# Redesigning a nanobody against a DUF2203 domain-containing protein

The target is a DUF2203 domain-containing protein from an unclassified Candidatus Peregrinibacteria bacterium, and the binder is a nanobody; both are numbered sequentially along the chains shown.

Target sequence: MGKTFTLEEANRSLVFVAPVVKEIQTLWMELMTFKVNPTAEEFERYSRERTVREKLDRLKVCNGELAQVGCMLRDPIEGIVDFPSVHQEQEVFLCWRMGEEQADFWHPVEEGYDAHRVMV

Starting nanobody, the first working design: EVQLVESGGGLVQPGGSLRLSCAASGFSVESYPIAWFRQAPGKEREGVSGISTVADFTYYADSVKGRFTISSDNAKNTVYLQMNSLRPEDTAVYYCARLGFLFREGIDERDADYWGKGTLVTVSS

This is the structural model for those sequences.
């Protein structure tokens, strides 16, 4: 396990992490509304494909910024991030969701955030 | 509740074909990338193929390009992996997983947050 976070470290990182996650959510929602029309003219289709590539490139930069912090994006729609941590000598994830003021939840590393989200 | 359930594994002779299914519930396969991973005995788990309906692309590891095809049936909320021209080295437990991201450069296991339990594929004469 690489960097592990205390609750305080994870919460301090949110000043940086939250704006990055908000940008991710925006880009992802734009991609979801950005449908390729199979009957569109070749030029229009090419232009849309370039735009999708540009958004994916920006998403990769954002994901790299989260990786530098040491956290992982789990859900680009809901804006959910996991921070590696340790609880009672066991590996867990501290979990933060966009809109929450703090990372007040955790779940076991072998389970997703939706299945077992426990208040700290 | 997010769940992924694999099926379609089995025993097949070299050169044969199998189709794996990944039935998703609790989310739409149109909204999140789905990837197949595999783990052979004594080896690390590796990414095989992925599909992102949102970004309209598919990814294949070099070892399976031209032999495997990933697709989705959005009405059934199911992703498929069609495996043709199977080889003994394709023997593994195959897992489907939901990813937060899928990029053209490859599949990163760290981007997966939900996993199925796996389905065994054995390629042997």
């Amino acid at each position: 396990m690489g960097k592990t976070f205390t609750l305080e470290e994870a919460n301090r990182s949110l000043v940086f992490v939250a704006p990055v996650v908000k940008e991710i959510q925006t880009l992802w929602m734009e991609l979801m509304t950005f449908k390729v029309n199979p009957t569109a003219e070749e030029f229009e289709r090419y232009s849309r494909e370039r735009t999708v590539r540009e958004k994916l490139d920006r998403l990769k930069v954002c994901n790299g910024e989260l990786a530098q912090v040491g956290c992982m994006l789990r859900d680009p729609i809901e804006g959910i991030v996991d921070f590696p941590s340790v609880h009672q000598e066991q590996e867990v994830f501290l979990c933060w969701r966009m809109g929450e003021e703090q990372a007040d939840f955790w779940h076991p590393v072998e389970e997703g955030y939706d299945a077992h989200r426990v208040m700290v | 509740e997010v769940q992924l359930v694999e099926s379609g594994g089995g025993l097949v002779q070299p050169g044969g074909s199998l189709r794996l299914s990944c039935a998703a519930s609790g989310f739409s396969v149109e909204s999140y990338p789905i990837a197949w991973f595999r783990q052979a005995p004594g080896k690390e788990r590796e990414g095989v193929s992925g599909i992102s309906t949102v970004a309209d692309f598919t990814y294949y590891a070099d070892s399976v390009k031209g032999r495997f095809t990933i697709s989705s049936d959005n009405a059934k909320n199911t992703v498929y992996l069609q495996m043709n021209s199977l080889r003994p080295e394709d023997t593994a437990v195959y897992y489907c997983a939901r990813l937060g991201f899928l990029f053209r450069e490859g599949i990163d296991e760290r981007d997966a947050d939900y996993w199925g339990k796996g389905t065994l594929v054995t390629v042997s004469s």

Every structure and every effect described here comes from computation, and none has been tested at the bench.

## 1. R98N, E105Y, R110K

All three edits fall in CDR3. In the working design, R98 forms a salt bridge with the target's D75, E105 packs against the target's K60 and pairs with its charge, and R110 uses its backbone to hydrogen-bond the target's R74.

Predicted consequence of R98N, E105Y and R110K together: severely weakened binding. The starting nanobody remains the working design. The model no longer places the binder reliably, so there are no new contacts to interpret. A likely factor is charge, since R98N and E105Y each remove a partner for an oppositely charged target residue. The trial cannot divide the loss among the three.

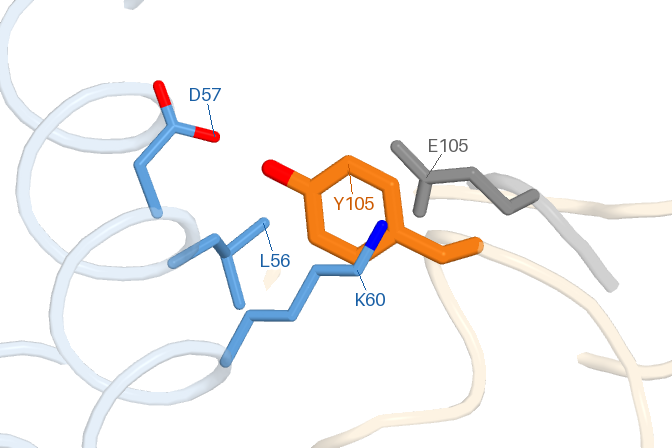
E105Y laid onto the earlier design's pose, with the old side chain gray, the new one orange, and the target's L56, D57 and K60 blue. The close-ups each come from a single predicted structure, whose polar contacts are dashed; the text follows the consensus of the predictions, so the two can differ.

## 2. A55V

A55 sits in CDR2, where its small side chain rests against the target's L56. Valine is also nonpolar, but bulkier.

The A55V mutation is predicted to compromise affinity for the target, a clear loss though not a collapse, and the working design is unchanged. Yet V55 keeps L56 and adds the target's L31 and V52, while the binder's F101 picks up the target's W28 and P76. More contact comes with a worse prediction, and the contacts don't explain why.

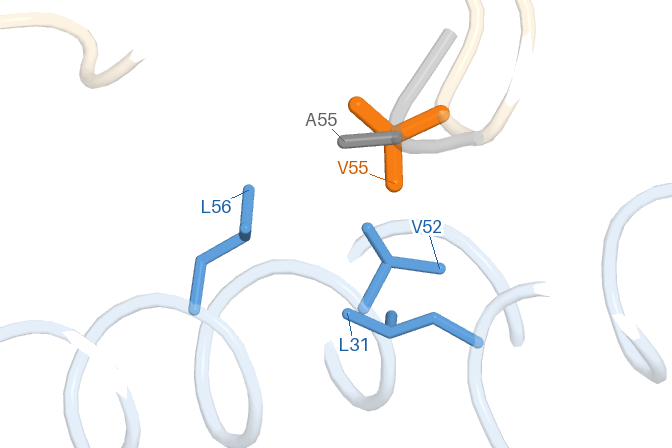
A55V beside the target's L31, V52 and L56.

## 3. F103N, R104K, R110D

This trial returns to CDR3. F103 lies against the target's L59, K60 and N63. R104 sits close to the target's R53, a meeting of like charges. R110 contributes its backbone hydrogen bond to the target's R74.

If F103N, R104K and R110D are applied to the binder, binding is predicted to go down sharply, so the working design stays as it was. Again the model settles on no reliable pose. F103N probably hurts, because it swaps a large aromatic surface for a small polar group; R104K keeps the positive charge and looks the milder change. The share owed to R110D can't be separated.

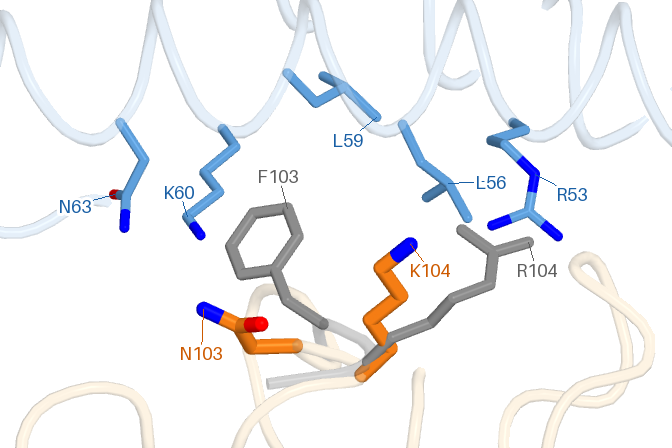
F103N and R104K laid onto the earlier design's pose, near the target's R53, L56, L59, K60 and N63.

## 4. F57L

F57, in CDR2, packs on the target's L56, the same residue that A55 touches. Leucine keeps the greasy character but loses the aromatic ring.

Predicted consequence of F57L: clearly weakened binding. The working design is retained. L57 has no lasting contact with the target, and the binder's F103 lets go of the target's L59. Two gains, F101 against the target's W28 and a hydrogen bond from Y114 to the target's D114, don't make up for this in the prediction. The simplest inference is that leucine offers too little surface here to replace the ring.

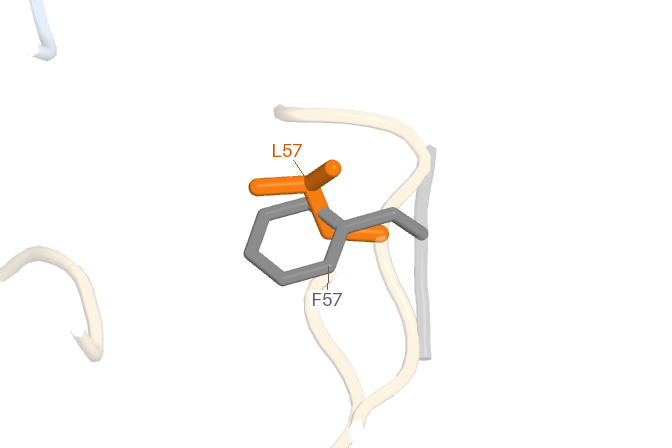
F57L, with the old binder laid onto the new pose; no target residue is close enough to be drawn.

## 5. V54A, D56S, R110Y

Two edits are in CDR2 and one in CDR3. V54 packs into a patch formed by the target's W28, L31 and M32. D56 has only a marginal contact with the target's V36, and R110 again supplies its backbone hydrogen bond to the target's R74.

The combined V54A, D56S and R110Y mutation is predicted to compromise affinity for the target badly, and the working design carries on unaltered. No trustworthy pose emerges. V54A may well contribute, since alanine presents less nonpolar surface to that patch, but the three effects remain entangled.

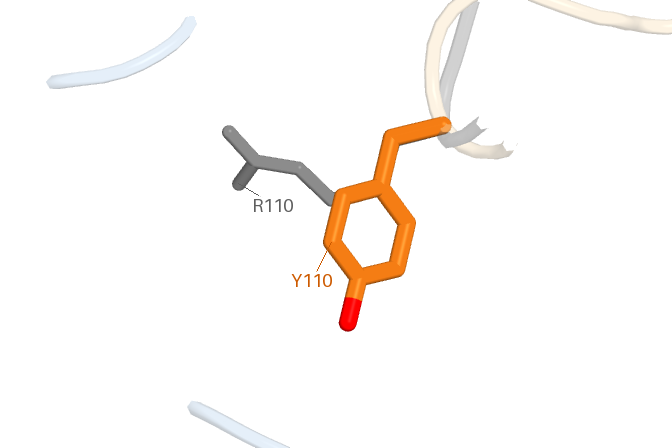
R110Y laid onto the earlier design's pose; no target residue is close enough to be drawn.

## 6. A55P

Here A55, the CDR2 residue against the target's L56, is changed by itself to proline.

If A55P is applied to the binder, binding is predicted to go down by a large margin, further than with A55V. The working design keeps its alanine. The model can't position this variant with confidence. Valine is also larger than alanine yet costs less, so size alone is a poor explanation; proline's rigid backbone is a more likely culprit.

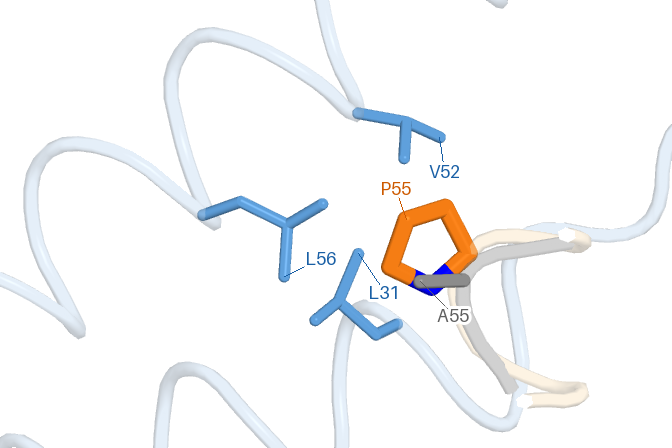
A55P laid onto the earlier design's pose, near the target's L31, V52 and L56.

## 7. S31W, R104Y, Y114K

S31, in CDR1, hydrogen-bonds the target's W28 through its backbone. R104 in CDR3 lies near the like-charged R53 of the target. Y114, at the end of CDR3, packs on the target's G112, Y113 and D114, and its side chain hydrogen-bonds the backbone of the last two.

Predicted consequence of S31W, R104Y and Y114K: plainly weakened binding, with no change to the working design. W31 now packs on the target's W28 and M32, and Y104 on its K60, but K114 holds nothing steadily. The whole pose shifts, and the binder's Y32 loses its packing on the target's D75, P76 and I77. The new aromatic contacts probably fail to repay what Y32 and Y114 give up.

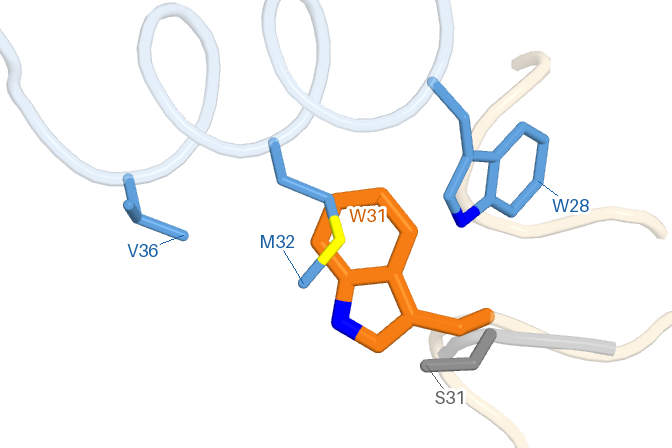
S31W, with the old binder laid onto the new pose, near the target's W28, M32 and V36.

## 8. R104L

This trial isolates R104, the CDR3 arginine packed beside the target's R53, and replaces it with an uncharged leucine.

The R104L mutation is predicted to spare affinity for the target. With nothing gained, the working design keeps R104. L104 makes only fleeting contact with R53. Removing the like-charge encounter might have been expected to help, but the packing is lost with it, and the two may roughly cancel.

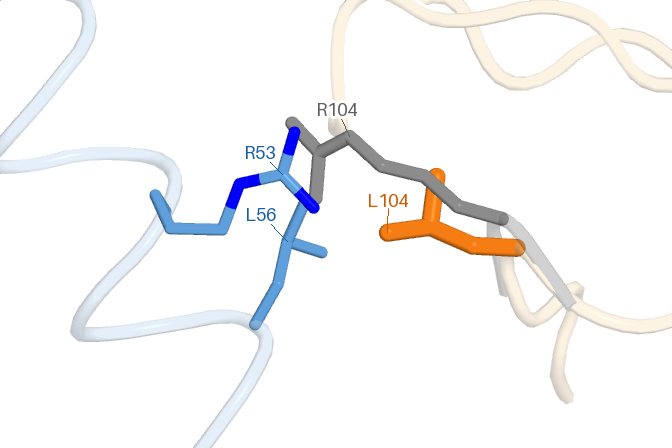
R104L near the target's R53 and L56.

## 9. Y32T, G100F, Y114N

Y32, in CDR1, hydrogen-bonds the target's D75 and packs across D75, P76 and I77. G100, in CDR3, lightly brushes the target's W28, L73, R74 and P76. Y114 holds the target's G112, Y113 and D114.

If Y32T, G100F and Y114N are applied to the binder, binding is predicted to go down steeply; the working design stands. The variant has no dependable pose. Two tyrosines give way to small side chains, so lost aromatic surface is a reasonable suspect, although the bulk added at G100 could matter too.

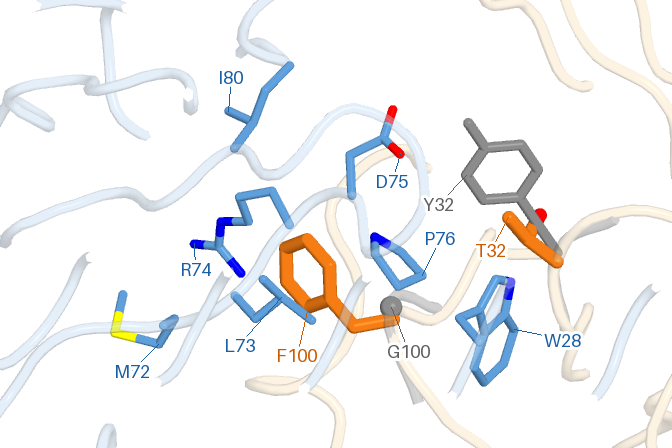
G100F and Y32T laid onto the earlier design's pose, near the target's W28, M72, L73, R74, D75, P76 and I80.

## 10. I34M, S52A, E109P

None of these residues, from CDR1, CDR2 and CDR3 respectively, has a steady contact with the target in the working design.

Predicted consequence of I34M, S52A and E109P together: clearly strengthened binding. All three are carried forward into a new working design. The replacements don't touch the target steadily either, and some packing disappears: F101 from the target's I24, F103 from its L59, and Y114 from its Y113. The contacts therefore don't account for the gain. It may arise within the binder itself, but no single edit can claim it.

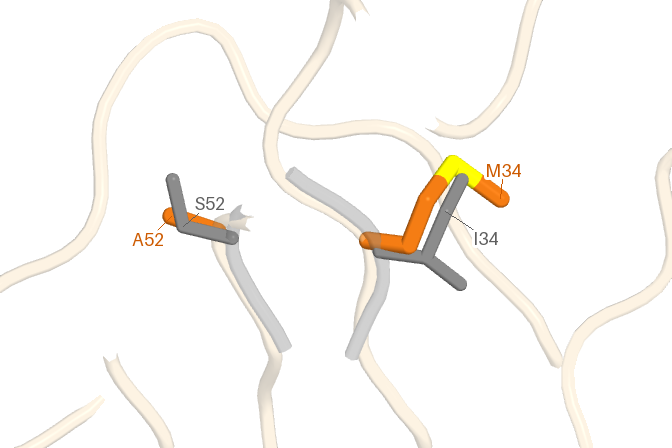
S52A and I34M; no target residue is close enough to be drawn.

## 11. Y32K, V54I, L99D

Y32 still hydrogen-bonds the target's D75 and packs on D75, P76 and I77. V54 still fills the patch of W28, L31 and M32, while L99, in CDR3, just grazes the target's R74.

The Y32K, V54I and L99D mutation is predicted to compromise affinity for the target heavily, and the working design from the previous trial is kept. No confident placement results. Lysine could in principle suit the acidic D75, but it gives up the aromatic face that covers P76 and I77, which may be the greater cost. V54I is a gentle change on paper; its own effect is unknown.

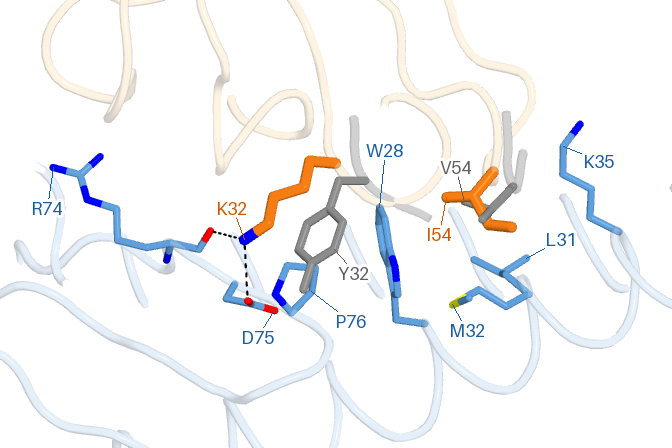
Y32K and V54I near the target's W28, L31, M32, K35, R74, D75 and P76.

## 12. S31L, T53Q, F101W

S31 provides the backbone hydrogen bond to the target's W28. T53, in CDR2, has a slight contact with the target's K35. F101, in CDR3, packs on the target's L59, K60 and N63.

If S31L, T53Q and F101W are applied to the binder, binding is predicted to go down greatly, so the working design is left alone. The model finds no pose it can support. F101W preserves aromaticity but adds bulk, which the site may not accommodate; the other two edits could equally share the blame.

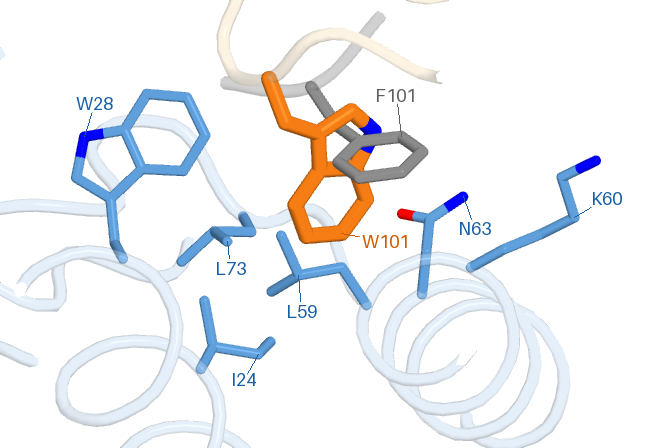
F101W near the target's I24, W28, L59, K60, N63 and L73.

## 13. L99I, G100D, F103W

These are three CDR3 edits. L99 skims the target's R74, G100 makes light contact with the target's L73, R74, D75 and P76, and F103 packs on K60 and N63.

Predicted consequence of L99I, G100D and F103W: drastically weakened binding. The working design does not change. Once more there is no reliable pose to read. G100D brings a negative charge near the target's D75, where repulsion is plausible, though R74 is nearby as well. The bulk of F103W is another candidate.

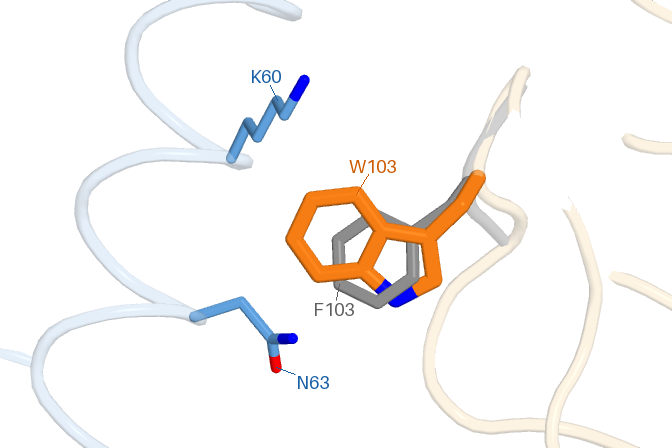
F103W laid onto the earlier design's pose, near the target's K60 and N63.

## 14. S31P, A55G, A112I

S31 and A112, in CDR1 and CDR3, each offer a backbone hydrogen bond, to the target's W28 and R74 respectively. A55 rests on L56.

The S31P, A55G and A112I mutation is predicted to compromise affinity for the target severely; the working design persists. The variant's pose is not trustworthy. A55G removes the small nonpolar group facing L56, a possible contributor, but nothing here separates it from the changes at the two hydrogen-bonding positions.

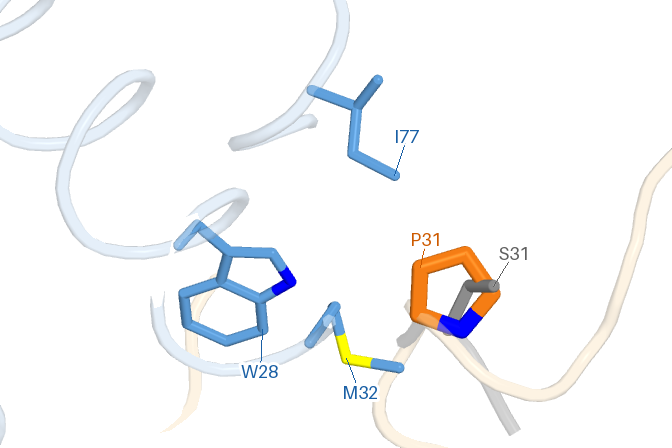
S31P near the target's W28, M32 and I77.

## 15. D113A

D113, near the end of CDR3, packs on the target's R74. Alanine is smaller and carries no charge.

If D113A is applied to the binder, binding is predicted to go up clearly, and the edit joins the working design. A113 still packs on R74, and F101 gains contact with the target's W28. That extra aromatic packing may help. Charge alone would suggest the reverse, since an acid beside an arginine is normally welcome.

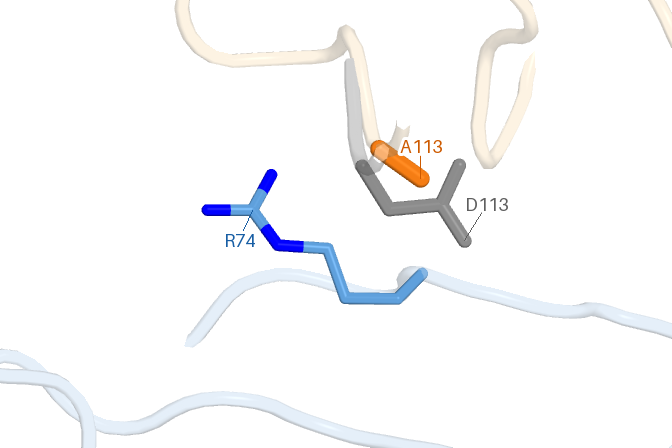
D113A beside the target's R74.

## 16. A55V, R104D, R110A

A55V returns in the new background, alongside two CDR3 edits. R104 no longer has a steady target contact, and R110 retains its backbone hydrogen bond to the target's R74.

Predicted consequence of A55V, R104D and R110A: preserved binding. Without a gain, the working design remains in place. V55 packs on the target's L31 and L56, D104 forms a salt bridge with K60, and A110 keeps the backbone hydrogen bond. That last result suggests R110's side chain is dispensable. The new charge pair may be offsetting a cost elsewhere, but the trial can't show it.

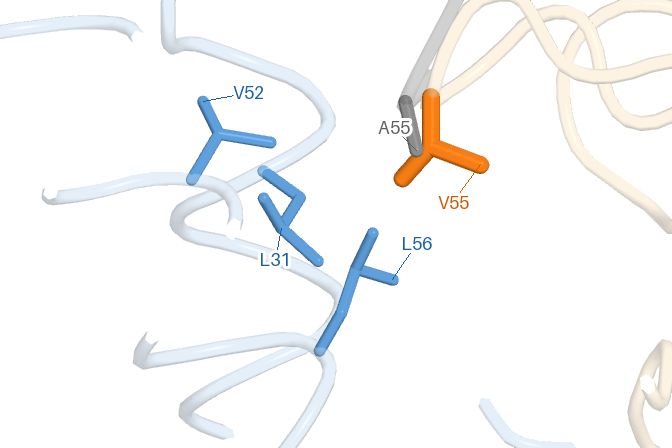
A55V near the target's L31, V52 and L56.

## 17. T53Y, V54F, R98T

T53 has no steady target contact in the working design. V54 packs on W28, L31 and M32, and R98 holds its salt bridge with D75.

The T53Y, V54F and R98T mutation is predicted to compromise affinity for the target very substantially, so the working design goes forward without it. F54 still packs on the same three residues, Y53 finds no steady partner, and T98 loses the salt bridge as the pose shifts. Losing that charge pair is the most visible likely cause.

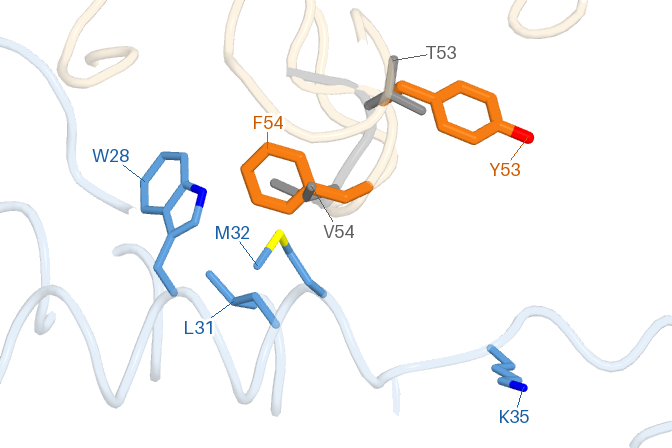
V54F and T53Y near the target's W28, L31, M32 and K35.

## The final design

The best design overall is the one reached with D113A. It differs from the start by I34M, S52A, E109P and D113A, and is predicted to bind far better.

Final nanobody: EVQLVESGGGLVQPGGSLRLSCAASGFSVESYPMAWFRQAPGKEREGVSGIATVADFTYYADSVKGRFTISSDNAKNTVYLQMNSLRPEDTAVYYCARLGFLFREGIDPRDAAYWGKGTLVTVSS

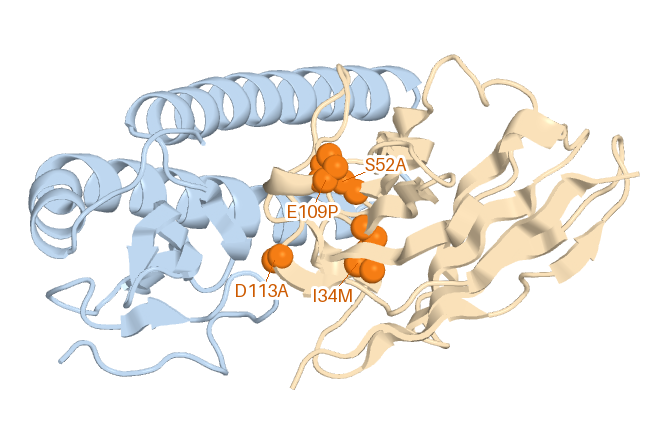
The whole final complex, with the target pale blue, the binder pale orange, and the side chains that differ from the start shown as orange spheres.

## What this target wants from a binder

The predictions favor a nonpolar CDR2 surface against the target's helices. V54 covers W28, L31 and M32, while a small alanine at 55 meets L56. Proline at 55 is best avoided; valine lost ground alone but was tolerated in a later combination. F57 is worth keeping in the starting background, though it has no listed contact in the final model.

On the strand side, the predictions favor a positive charge at 98 to pair with D75, and an aromatic tyrosine at 32 to cover D75, P76 and I77. Both trials that removed R98's charge, and both that replaced Y32, fared very badly, but always with other edits present. Phenylalanine at 101 and 103 suits the area around L59 and N63; the tryptophan and asparagine swaps tried there also came in failing combinations.

Backbone hydrogen bonds from S31 to W28, and from R110 and A112 to R74, complete the predicted interface. Position 110 seems to need its backbone more than its side chain, and 104 tolerates several changes. In the final model, E30 and D56 also form salt bridges with K35 and R48, which argues for keeping those acids.

Finally, more contacts did not reliably mean a better prediction: A55V gained them and lost ground, while I34M, S52A and E109P lost some and improved.